# Mutating a nanobody against a HicA family toxin

The target was an addiction module toxin of the HicA family, from the Parcubacteria group.

Target sequence: MIKLPQISGKEMGRALERLDFTLKSRKGSHMKYVNNGKIIIVPDHKILKKGTLHSILRQLNLNIDRFRDLL

Starting nanobody, numbered sequentially rather than by an antibody scheme: QVQLVESGGGLVQAGGSLRLSCAASGFTFSDYVMYWYRQAPGKEREWVAAITWSGRGKRYADSVKGRFTISRDNAKNTVYLQMNSLKPEDTAVYYCNVLIYYDSGGQGDYWGQGTQVTVSA

Co-folded model of the target and the binder:
Amino acid sequence: MIKLPQISGKEMGRALERLDFTLKSRKGSHMKYVNNGKIIIVPDHKILKKGTLHSILRQLNLNIDRFRDLL
Amino acid sequence: QVQLVESGGGLVQAGGSLRLSCAASGFTFSDYVMYWYRQAPGKEREWVAAITWSGRGKRYADSVKGRFTISRDNAKNTVYLQMNSLKPEDTAVYYCNVLIYYDSGGQGDYWGQGTQVTVSA
Repeated sequence: MIKLPQISGKEMGRALERLDFTLKSRKGSHMKYVNNGKIIIVPDHKILKKGTLHSILRQLNLNIDRFRDLL
Repeated sequence: QVQLVESGGGLVQAGGSLRLSCAASGFTFSDYVMYWYRQAPGKEREWVAAITWSGRGKRYADSVKGRFTISRDNAKNTVYLQMNSLKPEDTAVYYCNVLIYYDSGGQGDYWGQGTQVTVSA
């Protein structure tokens, strides 16, 4: 069983880049990542709130285990 | 209703090639990472390959890296596995797989019926 990670906005951004997302723009503390029309907004926080992490994963149609397997 | 249908399996000699297809329906195909798994007799099902939404991100198990290529055609709702330089240890039933996460909070793990690949020495 993989524990839910404490992950920063920057770490999430790097993970998205490994999954072929590109940082398209930044507005304040929010980073916009894009891949083939799919858009993920990542707050540049030191530690993403659990709700934010789950929301990002749901937008990707992944759970944490499947996400980790792709990195 | 989610449906995955694998095809393209068969009997092939070692060193040969096969191309597997998995036709998908019942969900918005391009929104999902697609997976191939395989299961040899008496063994646990093992992950083989994965392909991200656009098809640019591809991941492989070490045992198939360099020999297998995953691809997808989002216009045809189909994922492929090109298997080259086949070995007897590649003999297995190959399964297409998708994890669907519902807005209601549940998730469904869907599998096709499988297609048999047999590699003779």

All structures and effects on binding described here were computed, so they are plausible estimates rather than measurements.

(1) The predicted affinity of the binder carrying Ser54→Asp, Arg56→Gln, Gly57→Leu and Arg59→Tyr came out behind that of the starting design. In the original CDR2 loop, Arg56 and the Gly57 backbone engaged target Asp20, while Arg59 hydrogen-bonded to the target backbone at Arg18 and Leu70. The candidate could not be placed reliably. Removing both arginines and adding an acid near Asp20 may have been unfavorable, although no mutation could be blamed individually.

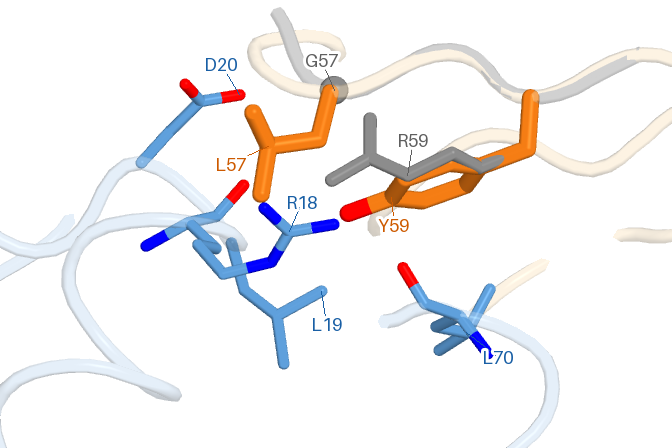
Arg59→Tyr and Gly57→Leu overlaid on the earlier pose, with old side chains gray, new ones orange, and target Arg18, Leu19, Asp20 and Leu70 blue. Dashes in these pictures mark polar contacts in a single prediction; only those that persist from model to model count as bonds in the text.

(2) Consider Ser54→Asn, Arg56→Lys, Tyr101→Asp and Asp109→Glu, which together tended to worsen predicted binding. In the starting design, still the current lead, binder Tyr101 rested against target Arg58 and binder Asp109 formed a salt bridge with target Arg66. No dependable complex emerged, so the cost of losing the ring or lengthening the acid could not be separated from that of the CDR2 changes.

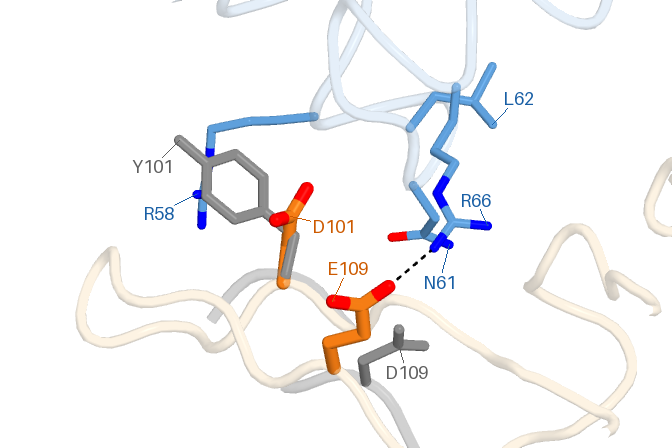
Tyr101→Asp and Asp109→Glu, with target Arg58, Asn61, Leu62 and Arg66.

(3) The Tyr35→Arg mutant was expected to bind less avidly than the current lead. The tyrosine, in CDR1, had lain against target Arg66, whereas the mutant had no well-defined pose. Replacing an aromatic surface with a positive charge beside another arginine probably introduced repulsion.

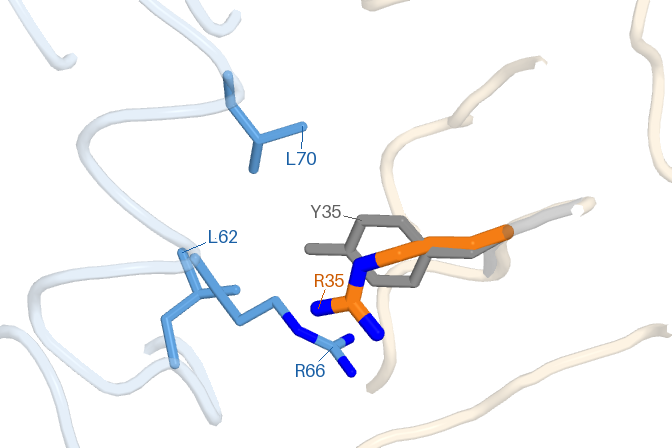
Tyr35→Arg superimposed on the earlier pose, beside target Leu62, Arg66 and Leu70.

(4) For Leu99→Lys, the prediction was a regression from the current lead. This CDR3 leucine had contacted target Asn63 and Arg66, and with lysine the binder's position became uncertain. As in the previous candidate, a cation seemed a poor substitute for an uncharged neighbor of Arg66.

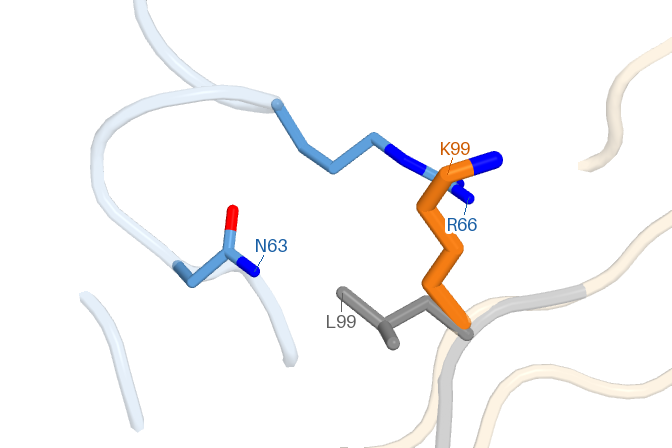
Leu99→Lys laid onto the earlier pose, with target Asn63 and Arg66.

(5) Set against the current lead, the Val33→Phe variant came out ahead in computed affinity. Valine at this CDR1 position had touched target Leu62 and Leu70; the larger ring reached Leu19 too, apparently covering the hydrophobic patch more fully. Nearby, binder Trp53 exchanged target Leu19 for Asn35, and framework Trp47 met target Asp69. Binder Ser54 replaced the Gly57 backbone as a hydrogen-bond partner of target Asp20, and binder Asp31 lost its backbone bond to target Asn61. This candidate became the current lead.

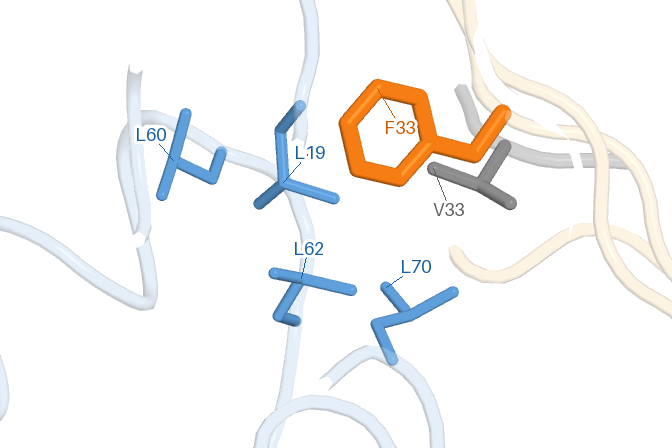
Val33→Phe among target Leu19, Leu60, Leu62 and Leu70.

(6) Next came Gln107→Glu, which tended to leave modelled binding alone. Neither side chain at this CDR3 position made lasting contact with the target, which presumably explained why the added charge mattered so little. The mutation was not kept.

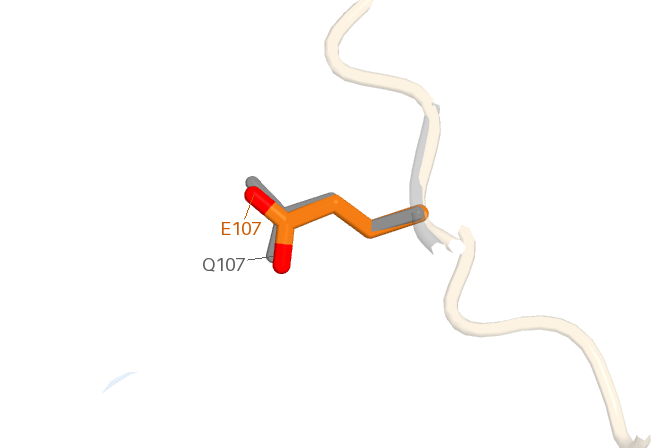
Gln107→Glu, with no target residue near enough to be drawn.

(7) The Tyr101→Trp mutant was predicted to bind less avidly than the current lead. By now, binder Tyr101 lay against target Arg58, Asn61 and Leu62, with its backbone hydrogen-bonded to Asn61. Tryptophan retained the Arg58 and Asn61 interactions, reached target His54, and traded packing against Leu62 for a hydrogen bond to its backbone. Binder Tyr37 also gained a bond to target Arg66. These contacts did not readily explain the decline, and tyrosine stayed.

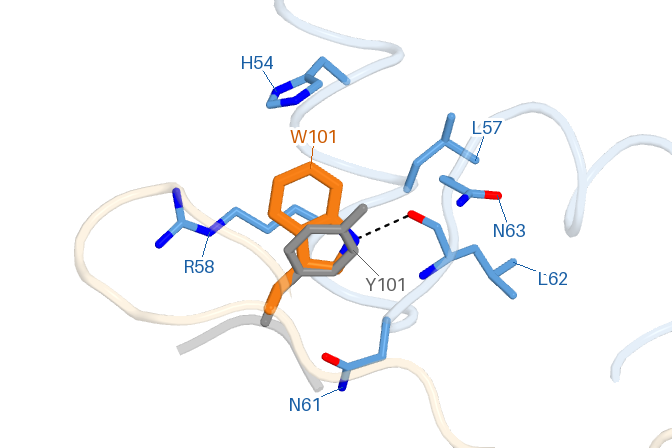
Tyr101→Trp, with target His54, Arg58, Asn61 and Leu62.

(8) Tyr101→Met registered as a large predicted regression from the current lead. Where tyrosine had covered target Arg58, Asn61 and Leu62, methionine gave no trustworthy arrangement. Hydrophobicity alone seemed insufficient here, perhaps because a flexible chain lacks the broad, rigid face of a ring.

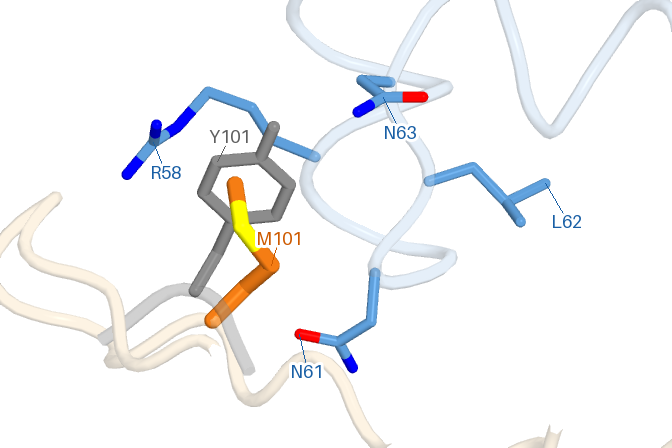
Tyr101→Met overlaid on the earlier pose, near target Arg58, Asn61, Leu62 and Asn63.

(9) The modelled affinity of the variant combining Phe33→Asn, Trp53→Tyr, Arg56→Gly and Tyr101→Phe came out far behind that of the current lead. Binder Phe33 had covered the target's leucines, Trp53 had contacted target Phe21, Asn35, Lys38 and Leu60, and Arg56 had formed a salt bridge with target Asp20. No convincing pose remained. Giving up nonpolar surface and a charge pair together was a likely cause, while the effect of removing the Tyr101 hydroxyl could not be judged.

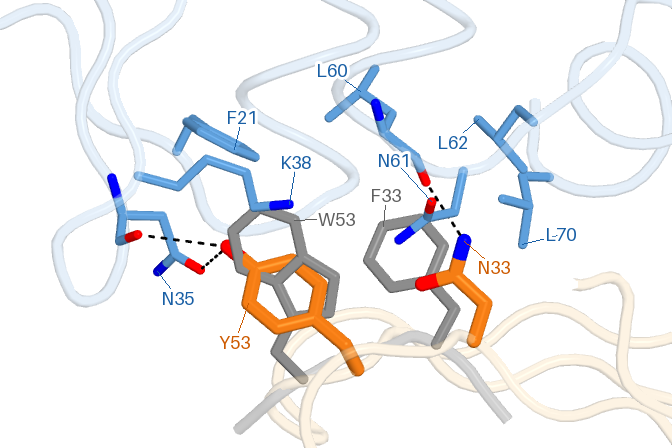
Trp53→Tyr and Phe33→Asn, with target Phe21, Asn35, Lys38, Leu60, Leu62 and Leu70.

(10) Consider Arg56→Lys, which left predicted binding about where it was. The arginine had paired with target Asp20, but lysine only grazed it. The binder's Gly57 backbone bonded to Asp20 instead, and binder Tyr37 engaged target Arg66, while Trp53 lost touch with target Asn35. The salt bridge was therefore probably either a modest contributor or offset by the new contacts. Arginine was retained.

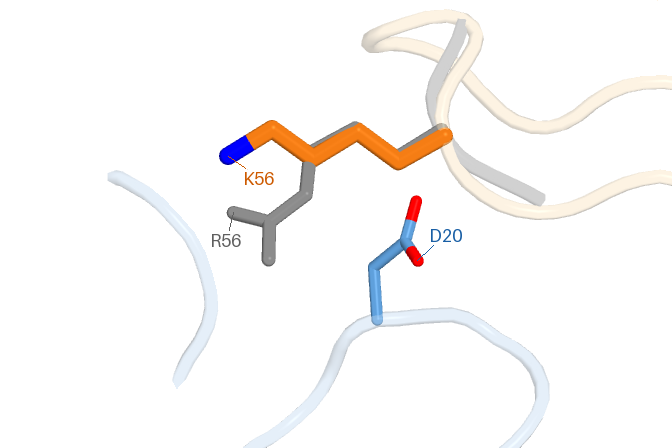
Arg56→Lys beside target Asp20.

(11) The Tyr101→Ala mutant was expected to bind far less avidly than the current lead. Truncation removed the ring that had rested on target Arg58, Asn61 and Leu62, and the complex was no longer well defined. Since alanine could in principle make the same backbone hydrogen bond, the result pointed to the side chain as an important support.

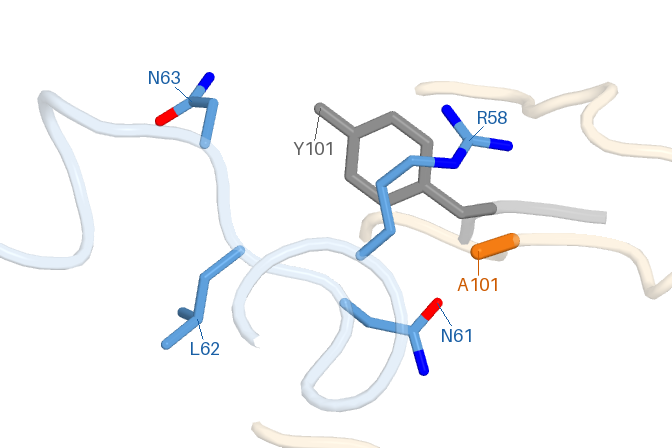
Tyr101→Ala superimposed on the earlier pose, with target Arg58, Asn61, Leu62 and Asn63.

(12) For Phe33→Gln, Tyr35→Phe, Arg59→Leu and Tyr102→Asp, the computed result was a steep regression from the current lead. The candidate had no reliable placement. Glutamine put a polar group where binder Phe33 had met the target's leucines, and leucine could not reproduce the hydrogen bonds from binder Arg59 to the target backbone. Either might have been costly, but neither was isolated from the changes at binder Tyr35, against target Arg66, and Tyr102, at the fringe of target Arg58.

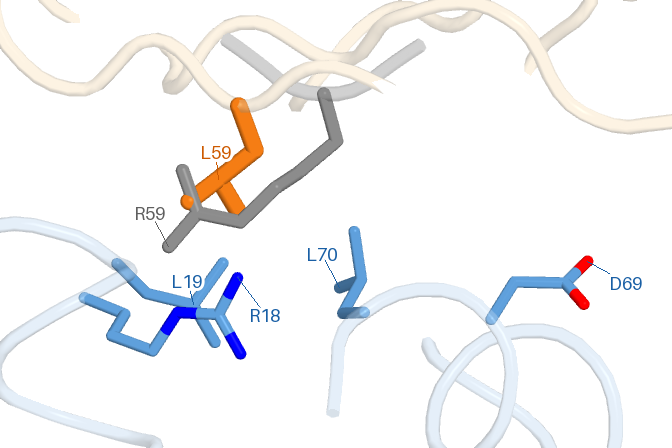
Arg59→Leu, with target Arg18, Leu19, Asp69 and Leu70.

(13) With Tyr32→His, Tyr35→Phe, Gly57→Ser and Val98→Ile, predicted affinity came out ahead of the current lead's. Binder Phe35 kept the contact with target Arg66 and added Leu62 and Leu70, consistent with a less polar ring suiting that patch. Ser57 hydrogen-bonded to target Asp20, where glycine had made no persistent contact. His32 leaned on target Asn61 as tyrosine had, and Ile98 had no steady partner on the target. Binder Phe33 and Ala50 also gained contact with target Leu60 and Leu70, respectively. The credit belonged to the set, and all four mutations were carried forward.

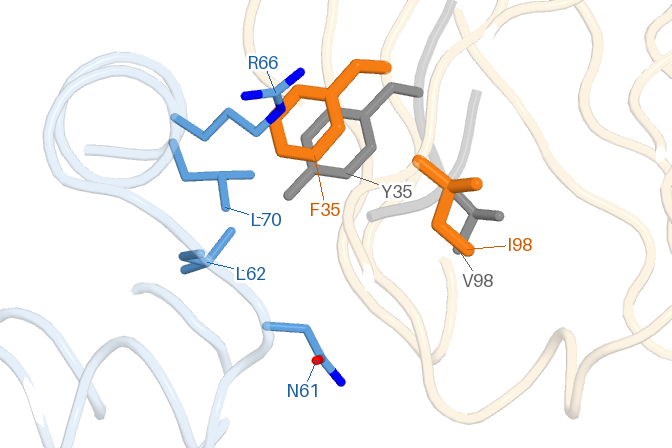
Tyr35→Phe and Val98→Ile, with target Asn61, Leu62, Arg66 and Leu70.

(14) Next came Ser57→Trp, which tended to worsen modelled binding. The serine's hydrogen bond to target Asp20 disappeared, and the indole instead lay against target Arg18 and bonded to its backbone. Binder Arg59 lost its own bond to that backbone, and Trp53 lost contact with target Asn35. The bulky ring seemed to displace more useful interactions than it supplied, and serine remained.

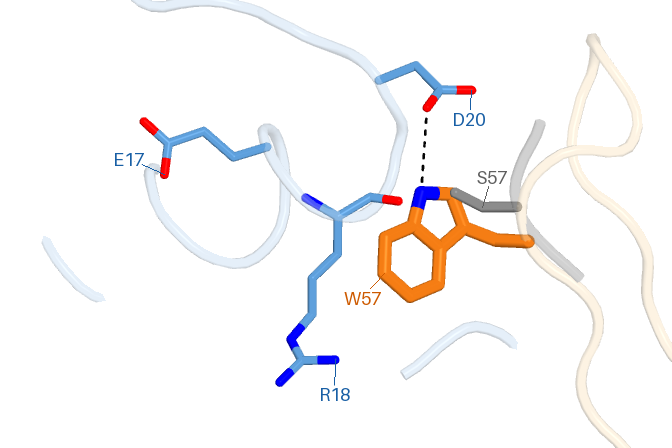
Ser57→Trp near target Glu17, Arg18 and Asp20.

(15) The mutant bearing Phe33→Tyr, Phe35→Gln, Thr52→Tyr and Tyr101→Phe was predicted to bind far less avidly than the current lead. Binder residue 33 left target Leu19, Leu60 and Leu70 for Asn61 and Arg66, keeping Leu62. Gln35 hydrogen-bonded to target Arg66 but abandoned the leucines. Tyr52 reached target Leu62 yet lacked the threonine's bond to Asp20, and Phe101 no longer touched Leu62. Poorer coverage of the hydrophobic patch was a plausible cause, though each mutation's share was unknown.

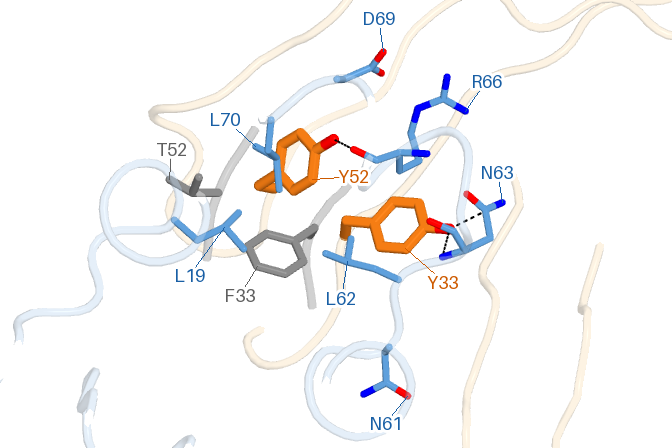
Phe33→Tyr and Thr52→Tyr, with target Leu19, Asn61, Leu62, Arg66 and Leu70.

(16) Tyr101→Trp, now made in candidate 13, registered essentially no predicted change from the current lead. As before, the indole added target His54 and exchanged packing against target Leu62 for a hydrogen bond to its backbone. The same local pattern had accompanied a decline in candidate 7, suggesting that tolerance of tryptophan depended on the rest of the binder. Tyrosine was again kept.

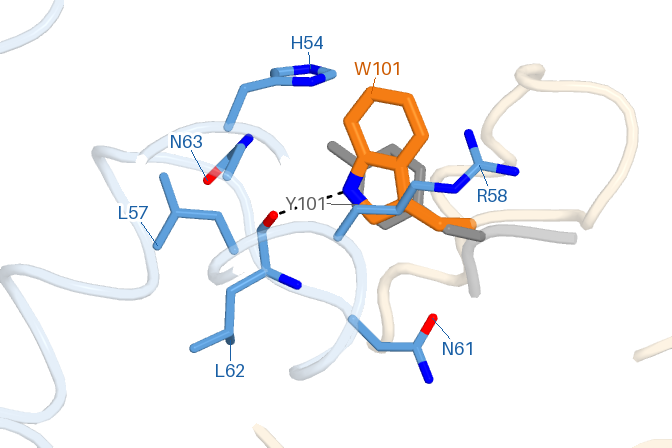
Tyr101→Trp beside target His54, Leu57, Arg58, Asn61, Leu62 and Asn63.

(17) The computed affinity of the Asp31→Asn variant, set against the current lead, came out ahead. The CDR1 aspartate had no stable target contact, and asparagine merely brushed target Asn61, so direct interactions did not account for the gain. Removing a charge at the rim might have eased the cost of shedding water. The mutation joined the current lead.

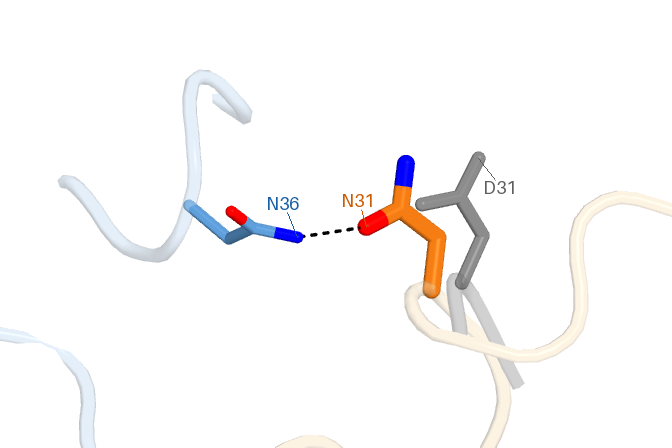
Asp31→Asn, with target Asn36.

(18) Consider Leu99→Gln, which tended to weaken predicted binding. Leucine had fitted against target Leu62, Asn63 and Arg66, whereas glutamine only skimmed these residues and Asn61. Binder Trp53 also lost contact with target Asn36. Together with the earlier lysine result, this suggested that position 99 needed nonpolar bulk and that charge was not the whole problem. Leucine stayed.

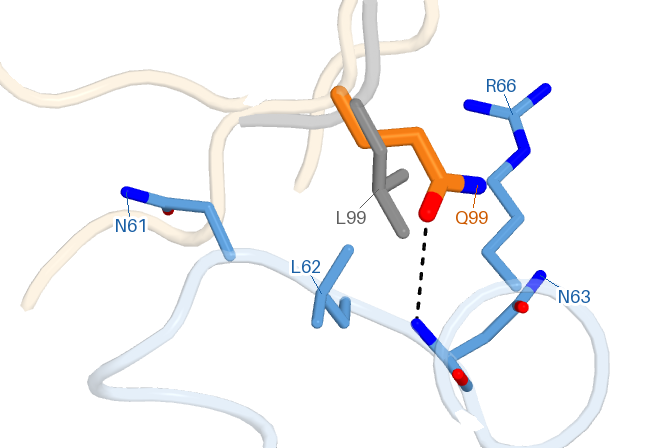
Leu99→Gln among target Asn61, Leu62, Asn63 and Arg66.

(19) The mutant with Ser30→Asp, Phe33→Ala, Tyr102→Phe and Gly106→Leu was expected to bind much less avidly than the current lead. Binder Phe33 had spanned target Leu19, Leu60, Leu62 and Leu70, but alanine reached only Leu19. The other mutated positions went from glancing contacts to no steady ones. Binder Trp53 also lost target Asn35 and Asn36, and Arg56 no longer rested on target Asp20. The missing ring was the likeliest cause, although it was not tested alone.

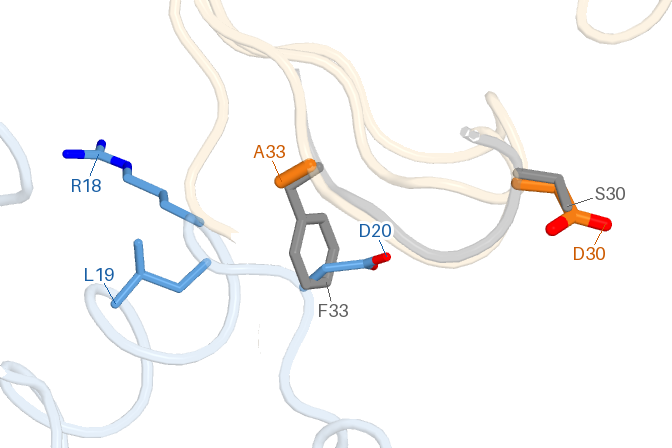
Phe33→Ala and Ser30→Asp, with the old binder laid onto the new pose near target Arg18, Leu19 and Asp20.

The best design overall was candidate 17, which carried Asp31→Asn, Tyr32→His, Val33→Phe, Tyr35→Phe, Gly57→Ser and Val98→Ile. It was predicted to bind far better than the starting nanobody, and its interface was modelled with confidence.

Final sequence: QVQLVESGGGLVQAGGSLRLSCAASGFTFSNHFMFWYRQAPGKEREWVAAITWSGRSKRYADSVKGRFTISRDNAKNTVYLQMNSLKPEDTAVYYCNILIYYDSGGQGDYWGQGTQVTVSA

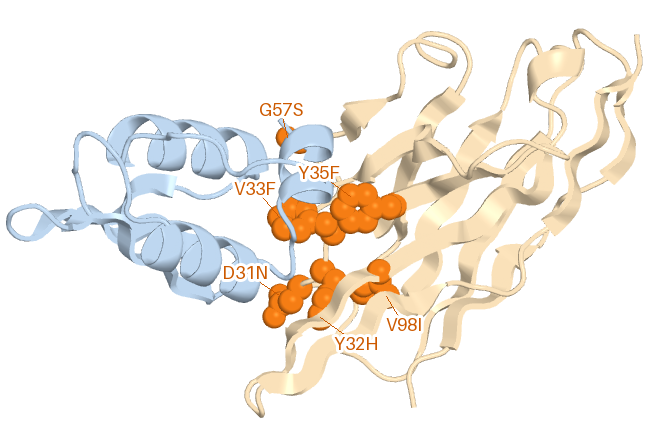
The whole final complex, with the target pale blue, the binder pale orange and the side chains that differ from the start as orange spheres.

The predictions favored a binder that covered the target's Leu19, Leu60, Leu62 and Leu70 with nonpolar side chains. Single mutations supported phenylalanine at binder position 33 and leucine at 99, while phenylalanine at 35 belonged to a favorable combination. Position 101 called for a large aromatic group against target Arg58 and Asn61, with tyrosine preferred and tryptophan at best its equal.

Around that core, the favored design offered target Asp20 the small hydroxyl side chains of Thr52, Ser54 and Ser57, and met target Arg66 with Asn97 and Asp109. Binder Trp53 covered target Phe21 and Lys38, binder His32 bonded to target Asn61, and binder Arg59 bonded to the target backbone, although these roles rested on modelled contacts rather than isolated mutations. Neutral asparagine was preferred to aspartate at binder position 31, while lysine at 56 and glutamate at 107 made little difference.

The predictions disfavored positive charge at binder positions 35 and 99 beside target Arg66, glutamine at 99, tryptophan at 57 and loss of the ring at 101. Every combination that made binder Phe33 smaller or more polar also fared far worse.